Nanobody substitutions against an L-shaped tail fiber protein

The target is the L-shaped tail fiber protein of an unclassified Yonginvirus: MSILQHSKGATFNYVFDIPDTIGNGFFRKWKATAQIRKANNNLPSGMIAQLQCYWTNESTTKQLVLSHDLTDNWPVGLAEFDVLFESVDGQSMRSSIMPVQIVRGVTQR

The starting nanobody, numbered sequentially along its chain: EVQLVESGGGLVQPGGSLRLSCAASGVISSDDLAGWFRQAPGKGREFVATHAIINGGGRTNYADSVKGRFTISRDNAGNSVYLQMNSLRAEDTAVYYCLFVPLRGLFSPDLKEYWGQGTQVTVSS

The two are predicted to dock like this:
């Protein structure tokens, strides 16, 4: 099993591909939110960032992009993120938890 | 393991109607998605309609090309899903496949998609 790695200081980007059987506009009008946190830490101090969430195509809801531009201050270590999907009529779904190893950068400016 | 058997396909004239049925081999009452995809000759498999049960509530979703003509429905036991196809057109000609997806594992490596073997729908004058 490989774990996603992120070098602090680089732009964070991750694309969730919704399965073709579901990504046919299933999530239209749903709210998608995502956070990256220190592993197993739901306390406020465990919060690393609120991730930007957007669909590459809002009609298909096939590819959800999670991003954050400024990661210079992200802590080195094991982190994790997921996506929470919420509909206006009170339904909710969560993605699987995605682990991320945050590592230092070597090349300096 | 879930097995799906489609029925109700056939030959019909343009403007006609057909009703497809899909019977599951097991009882499923949790969050899930059931539906229909179709494949015309020389094309990839294409979304038609889905009915999802999420937190006890039903949600339907339709391809734009079939909205207003097709209606998906489902019995409360979850054993069968139906597609009522009205105002059929030549471009609706395809093999129609029944689909079932338990949604508890969305994004899990263990996500299972169960497919039927397909039923032929031919719309021809």
């Amino acid at each position: 099993m490989s774990i996603l790695q992120h070098s602090k200081g680089a732009t964070f980007n991750y694309v969730f591909d919704i399965p073709d059987t579901i990504g046919n506009g299933f999530f239209r009008k749903w709210k998608a939110t995502a956070q990256i946190r220190k592993a197993n830490n739901n306390l406020p101090s465990g919060m690393i960032a609120q991730l930007q969430c957007y669909w590459t195509n809002e009609s298909t809801t096939k590819q959800l992009v999670l991003s954050h531009d400024l990661t210079d201050n992200w802590p080195v270590g094991l982190a994790e993120f997921d996506v929470l999907f919420e509909s206006v009529d009170g339904q909710s779904m969560r993605s699987s938890i995605m682990p991320v190893q945050i590592v230092r950068g070597v090349t300096q400016r | 393991e879930v097995q799906l058997v489609e029925s109700g396909g056939g030959l019909v004239q343009p403007g006609g109607s057909l009703r497809l049925s899909c019977a599951a081999s097991g009882v499923i009452s949790s969050d899930d998605l059931a539906g229909w995809f179709r494949q015309a000759p020389g094309k990839g498999r294409e979304f038609v309609a889905t009915h999802a049960i999420i937190n006890g509530g039903g949600r339907t979703n339709y391809a734009d090309s079939v909205k207003g003509r097709f209606t998906i429905s489902r019995d409360n036991a979850g054993n069968s899903v139906y597609l009522q196809m009205n105002s059929l057109r030549a471009e609706d000609t395809a093999v129609y496949y029944c689909l079932f997806v338990p949604l508890r594992g969305l994004f899990s490596p263990d996500l299972k998609e169960y497919w039927g073997q397909g039923t032929q729908v031919t719309v021809s004058s």

All structures and changes in binding described here are computed, not measured.

The first candidate has phenylalanine in place of Ile54, a CDR2 residue that rests against target Phe26, Trp30, Gln91 and Met93. With this substitution, the binder is predicted to end up binding far worse, and the starting design remains the parent sequence. No reliable pose emerges, so a poor fit of the larger ring is only a guess.

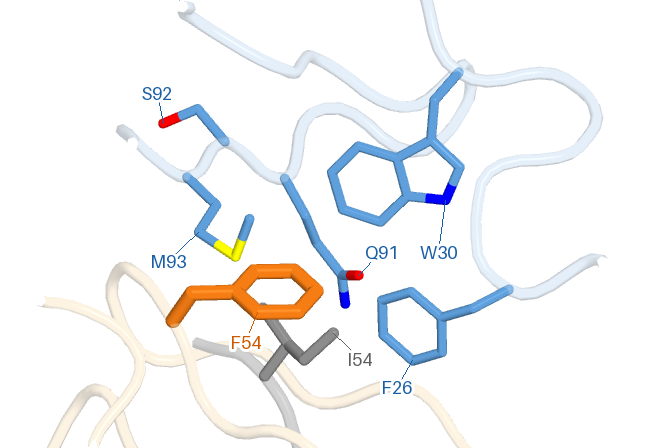
Phenylalanine (orange) in place of Ile54 (gray), with target Phe26, Trp30, Gln91 and Met93 (blue). Dashes in these pictures mark polar contacts in a single prediction; the text follows the consensus of the predictions, so the two can differ.

Next comes aspartate in place of Pro102, a CDR3 residue with no lasting target contact. The predicted outcome is a more stable complex, and the substitution joins the parent sequence. The aspartate also stays off the target, but its neighbors rearrange. Binder Leu103 trades target Met93 for Phe26, Leu106 gains target Ile22, Phe107 trades target Phe16 for Arg94, and Ser108 loses its backbone hydrogen bond to target Ser96. Removing proline's backbone constraint may let the loop settle better.

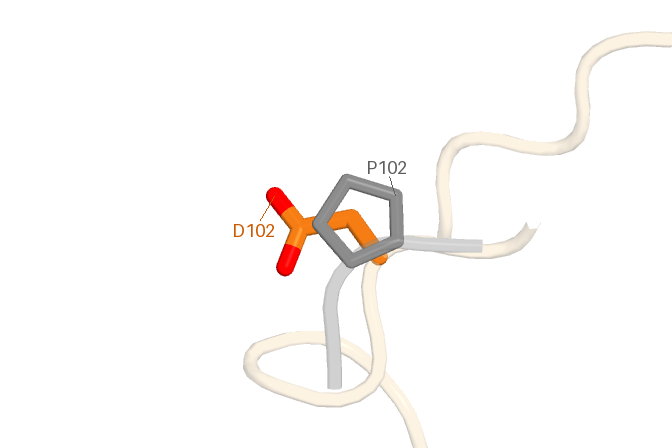
Aspartate in place of Pro102, with no target residue near enough to draw.

The third candidate has methionine in place of Leu33, leucine in place of Asn55 and tyrosine in place of Leu106. Leu33 touches target Ile22 and Phe26, Asn55 hydrogen-bonds to the target Ser92 backbone, and Leu106 lies against target Pro19, Ile22, Phe27 and Met93. In the prediction, these make the nanobody bind far worse, and they are dropped. No dependable pose shows which is responsible.

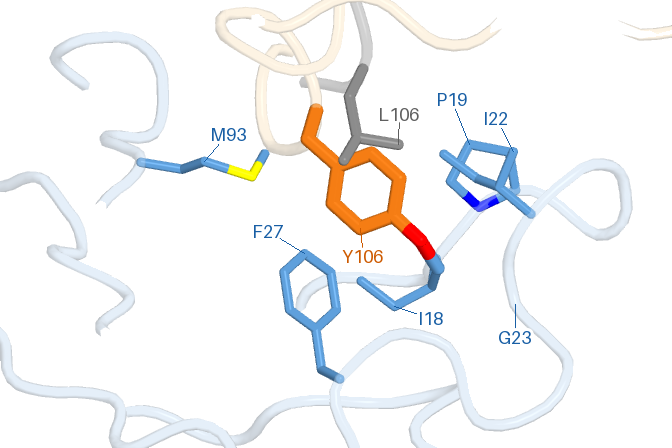
Tyrosine in place of Leu106, with target Pro19, Ile22, Phe27 and Met93.

The fourth combines asparagine in place of Ile54, aspartate in place of Gly58, valine in place of Leu106 and tyrosine in place of Phe107. Ile54 and Leu106 share target Met93, Gly58 grazes target Gln91, and Phe107 meets target Phe85, Arg94 and Ser95. Adding these should make binding far weaker, so the parent sequence stands. The pose is uncertain, though lost hydrophobic packing is a plausible cause.

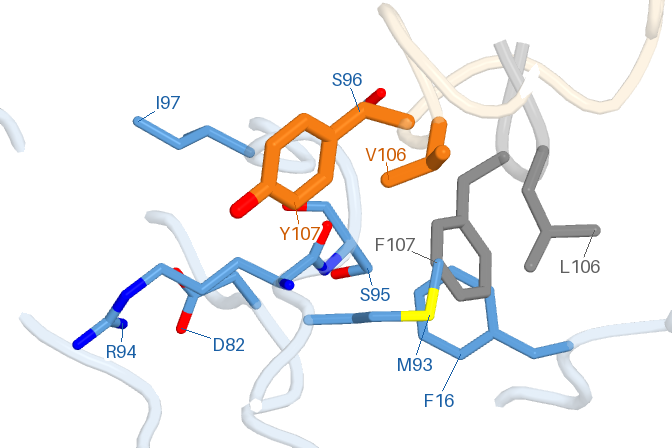
Tyrosine in place of Phe107 and valine in place of Leu106, overlaid on the parent pose near target Met93, Arg94 and Ser95.

The same parent positions 58, 106 and 107 next receive tyrosine in place of Gly58, serine in place of Leu106 and tyrosine in place of Phe107. The set is a large predicted loss for binding and is discarded. The binder cannot be placed reliably, but serine is probably a poor match for the nonpolar patch that leucine covers.

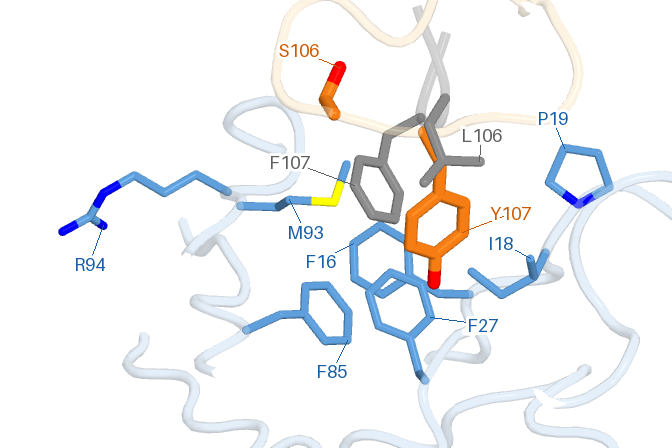
Tyrosine in place of Phe107 and serine in place of Leu106, overlaid on the parent pose near target Phe27, Phe85 and Met93.

The sixth candidate has phenylalanine in place of Ile54, glutamine in place of Asn55, arginine in place of Gly57 and glutamine in place of Glu113. The old CDR2 residues hydrogen-bond to target Gln91 or Ser92, and Glu113 to target Thr21. As for this set, the binder ends up with better predicted binding, and it becomes the parent sequence.

Arg57 forms a salt bridge with target Asp89 and bonds to its backbone. Phe54 lies against target Trp30, Gln91 and Met93, Gln55 makes a backbone hydrogen bond with target Gln91, and Gln113 keeps the bond to target Thr21. The new charge pair may help, but no substitution is isolated. Phe54 fared badly alone in the starting design, so its effect seems to depend on context.

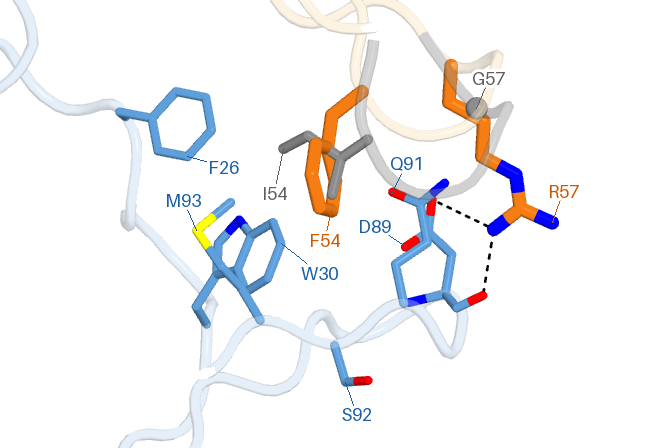
Phenylalanine in place of Ile54 and arginine in place of Gly57, with target Trp30, Asp89, Gln91 and Met93.

Asparagine in place of Phe54 then removes the ring beside target Trp30 and Met93. The computed outcome is a less stable complex, so phenylalanine stays. Asn54 keeps the backbone bond to target Gln91 but reaches neither Trp30 nor Met93, which suggests that nonpolar contact here adds something the backbone cannot supply.

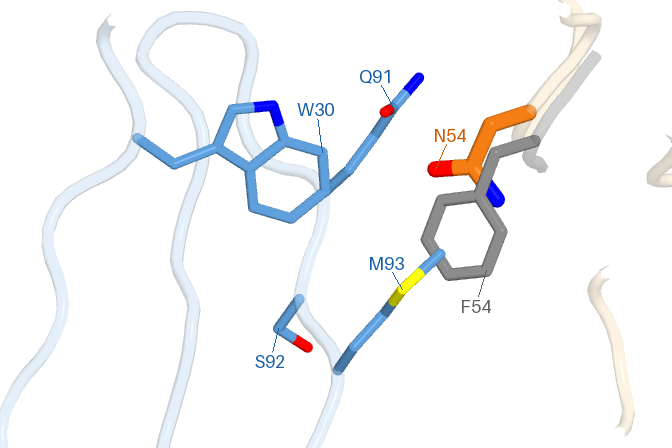
Asparagine in place of Phe54, with target Trp30, Gln91 and Met93.

The eighth candidate has leucine in place of Phe107, which by now touches target Phe27, Phe85, Met93, Arg94 and Ser95 and makes a backbone bond to Ser96. This alone makes the modelled nanobody bind far worse, and it is not kept. Of those target partners, Leu107 retains only Phe85 and Ser95. Being hydrophobic is apparently not enough, and the site seems to need the broad, flat ring.

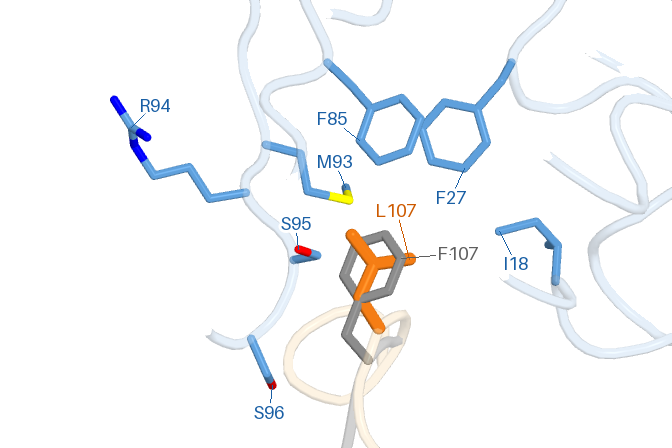
Leucine in place of Phe107, with target Phe27, Phe85, Met93 and Ser95.

Next are methionine in place of Arg57, tryptophan in place of Leu99 and phenylalanine in place of Leu106. The old residues meet target Asp89, Thr21 and the patch around Phe27, respectively. Adding these should weaken binding greatly, and the parent sequence is retained. With no trustworthy pose, crowding and the missing positive charge are only possible explanations.

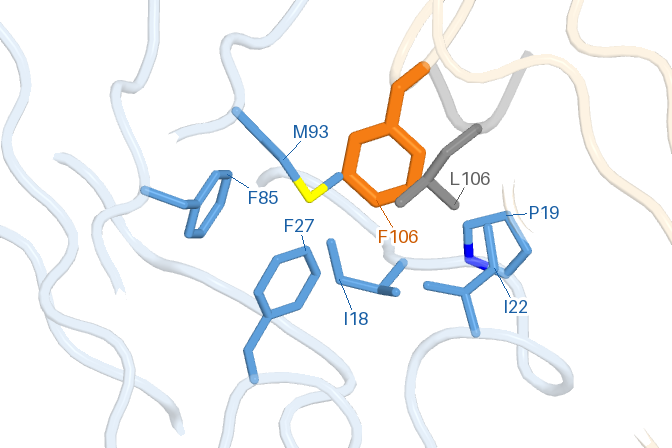
Phenylalanine in place of Leu106, with target Pro19, Ile22, Phe27 and Met93.

The tenth candidate carries methionine in place of Leu33, valine in place of Phe54, threonine in place of Gln55 and glutamine in place of Arg59. Leu33 touches target Ile22, the others all engage target Gln91, and Arg59 also pairs with target Asp89. The set is roughly binding-neutral in the prediction and is not adopted.

Met33 still meets target Ile22, Val54 keeps target Gln91 and Met93, and Thr55 only brushes that glutamine. Gln59 gives up the salt bridge but hydrogen-bonds to target Trp30 and the Phe26 backbone, so gains and losses may cancel.

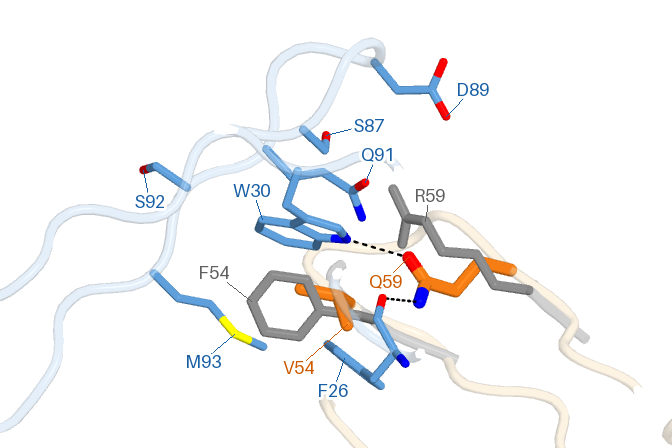
Valine in place of Phe54 and glutamine in place of Arg59, with target Phe26, Trp30, Asp89 and Met93.

Another candidate has proline in place of Leu33, asparagine in place of Gln55, isoleucine in place of Leu106 and leucine in place of Phe107. Between them, the old residues cover target Ile22, Phe27, Gln91 and Met93. Here the binder is expected to end up binding far worse, and the set is dropped. The pose shifts: Ile106 meets target Ile18 and Pro19, Leu107 moves toward target Phe16 and Val83, and Arg57 loses its salt bridge. Both CDR3 positions leave target Phe27 and Met93, suggesting that this patch helps hold the binder in register.

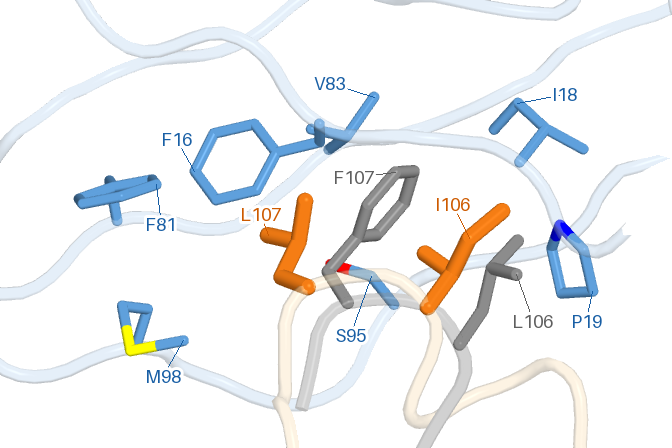
Leucine in place of Phe107 and isoleucine in place of Leu106, with the parent overlaid on the candidate's pose near target Phe16, Ile18 and Pro19.

The twelfth has lysine in place of Arg57, the partner of target Asp89. The predicted outcome leaves the complex about as stable as before, and arginine stays. Lys57 touches target Asp89 without the salt bridge or backbone bond, so those interactions appear dispensable.

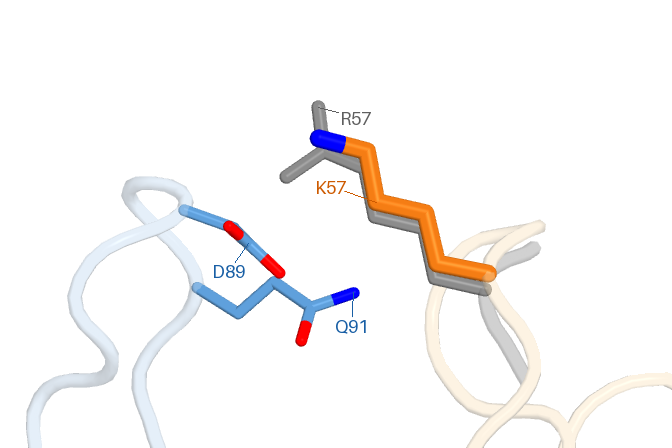
Lysine in place of Arg57, with target Asp89 and Gln91.

Then come isoleucine in place of Leu33, glutamate in place of Gln55 and isoleucine in place of Phe107, at positions facing target Ile22, Gln91 and Phe85, respectively. By computation, these make the nanobody bind far worse, and they are set aside. The contacts are unresolved, but the result agrees with the cost of removing the Phe107 ring alone.

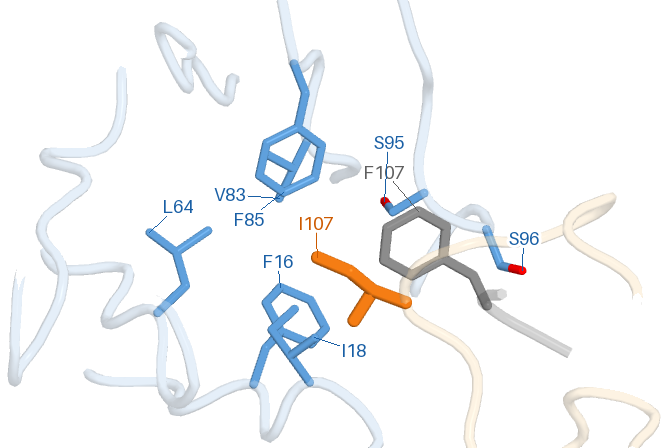
Isoleucine in place of Phe107, with target Phe16, Ile18, Phe85 and Ser95.

The fourteenth candidate has asparagine in place of Gln55, lysine in place of Arg57 and leucine in place of Phe107, whose respective target partners include Gln91, Asp89 and Phe85. Adding them should make binding much weaker, and none is kept. No clear pose forms, but the single substitutions point to Leu107 more than to Lys57.

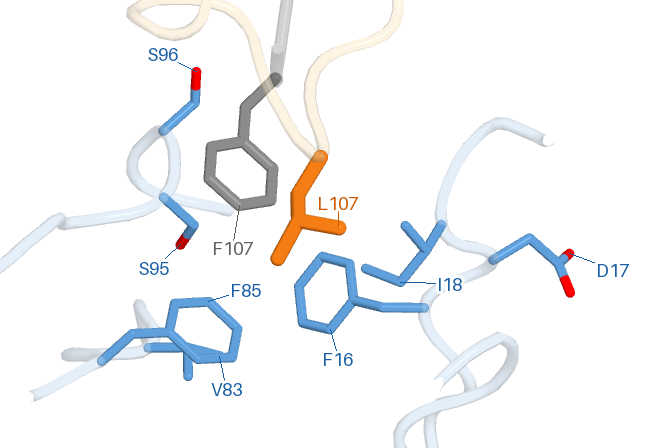
Leucine in place of Phe107, with target Phe16, Val83, Phe85 and Ser95.

The next puts aspartate in place of Gln55, glutamate in place of Phe107 and tyrosine in place of Leu111. The old residues touch target Gln91, the Phe85 patch and Pro19, respectively. This is a large computed loss for binding, and the parent sequence holds. The placement is unreliable, though burying a carboxylate among nonpolar side chains would likely be costly.

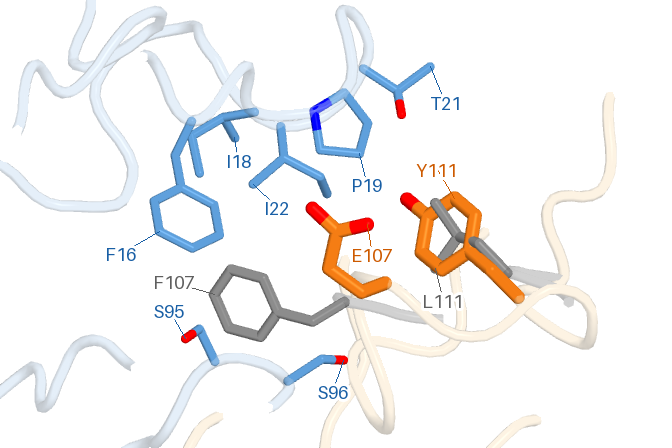
Glutamate in place of Phe107 and tyrosine in place of Leu111, overlaid on the parent pose near target Ile18, Pro19 and Ser95.

The sixteenth has tryptophan in place of Leu33, isoleucine in place of Arg57 and tryptophan in place of Phe107, replacing partners of target Ile22, Asp89 and Phe85. The modelled outcome is a strongly destabilized complex, and the set is rejected. The indole rings may be too bulky, but there is no credible pose to confirm it.

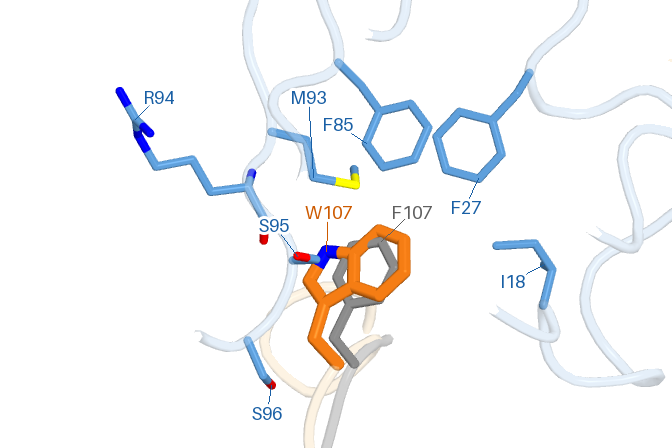
Tryptophan in place of Phe107, with target Phe27, Phe85 and Met93.

Serine in place of Arg57, tyrosine in place of Phe107 and histidine in place of Leu111 follow, at positions touching target Asp89, Phe85 and Pro19. They are predicted to make the nanobody bind far worse and are not carried forward. The geometry is too uncertain to explain this, although both CDR3 substitutions add polarity at nonpolar contacts.

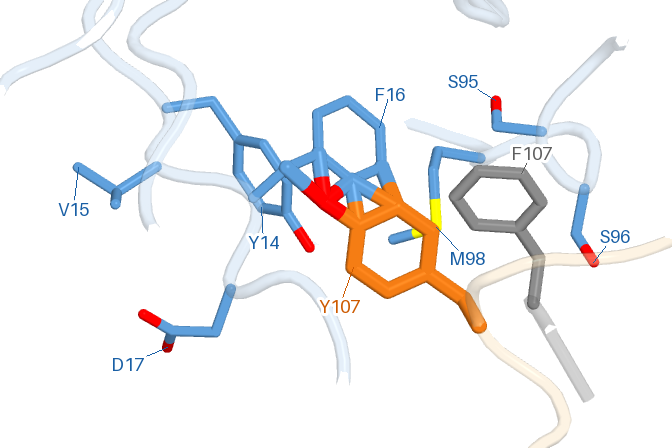
Tyrosine in place of Phe107, with target Phe16, Ser95 and Ser96.

The eighteenth candidate has tyrosine in place of Phe54, alanine in place of Gly58 and valine in place of Leu99. Phe54 rests against target Trp30, Gln91 and Met93, Gly58 has no persistent contact, and Leu99 touches target Thr21. Adding these should make binding tighter, and they enter the parent sequence.

Tyr54 preserves the ring's contacts and adds a hydrogen bond to the target Ser92 backbone, while Ala58 makes no steady contact. Val99 only skims target Thr21, but binder Val101 now reaches it, and Leu103 gains target Ile22. Either the added bond or the CDR3 repacking could account for the gain.

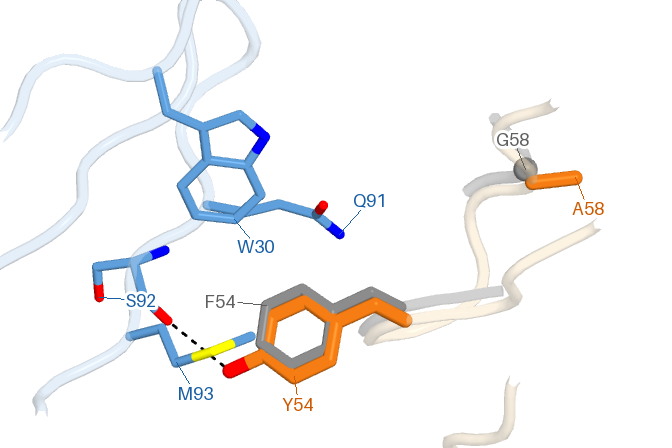
Tyrosine in place of Phe54 and alanine in place of Gly58, with target Trp30, Gln91, Ser92 and Met93.

The nineteenth has asparagine in place of Leu33, methionine in place of Ala52, asparagine in place of Gln55 and threonine in place of Val99. The old residues meet target Ile22, Phe26, Gln91 and, lightly, Thr21. Adding this set should leave binding far weaker, and it is dropped. No pose is dependable, so added polarity beside target Ile22 and crowding at Phe26 remain conjectures.

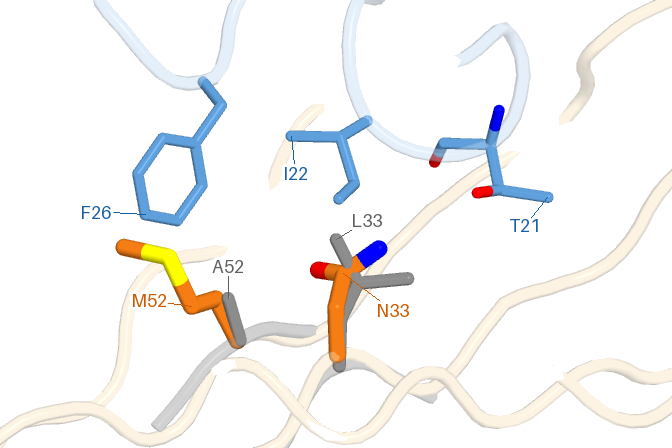
Methionine in place of Ala52 and asparagine in place of Leu33, overlaid on the parent pose near target Thr21, Ile22 and Phe26.

The best design overall is the eighteenth candidate: EVQLVESGGGLVQPGGSLRLSCAASGVISSDDLAGWFRQAPGKGREFVATHAIYQGRARTNYADSVKGRFTISRDNAGNSVYLQMNSLRAEDTAVYYCVFVDLRGLFSPDLKQYWGQGTQVTVSS

It differs from the start by Tyr54, Gln55, Arg57, Ala58, Val99, Asp102 and Gln113. It is predicted to bind far better, with a confidently modelled interface.

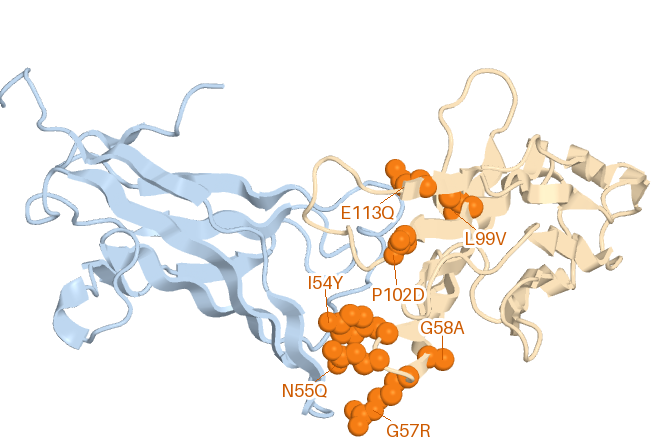
The final complex, with the target pale blue, the binder pale orange and side chains that differ from the start as orange spheres.

The predictions favor a binder that covers the target's nonpolar surface around Ile22, Phe27, Phe85 and Met93 with Leu106 and Phe107 of CDR3. Every candidate that alters either fares far worse, though only leucine at 107 is tested alone. Aspartate is preferred to proline at binder position 102, apparently through its effect on the loop.

In CDR2, the predictions favor backbone hydrogen bonds to target Gln91 and a side chain at binder position 54 with enough nonpolar surface to reach target Met93. Tyrosine serves in the best design, but an aromatic ring there is not favored in every background. Binder Arg57 and Arg59 complement target Asp89, yet lysine does about as well at 57, and glutamine at 59 is tolerated in one combination. Binder Phe37, Val101, Gln113 and Trp115 gather around target Thr21.

The predictions argue against asparagine at binder position 54 and against losing the ring at 107. Less firmly, since the evidence comes from combined substitutions, they also disfavor polar, bulkier or beta-branched replacements at 106 and 107.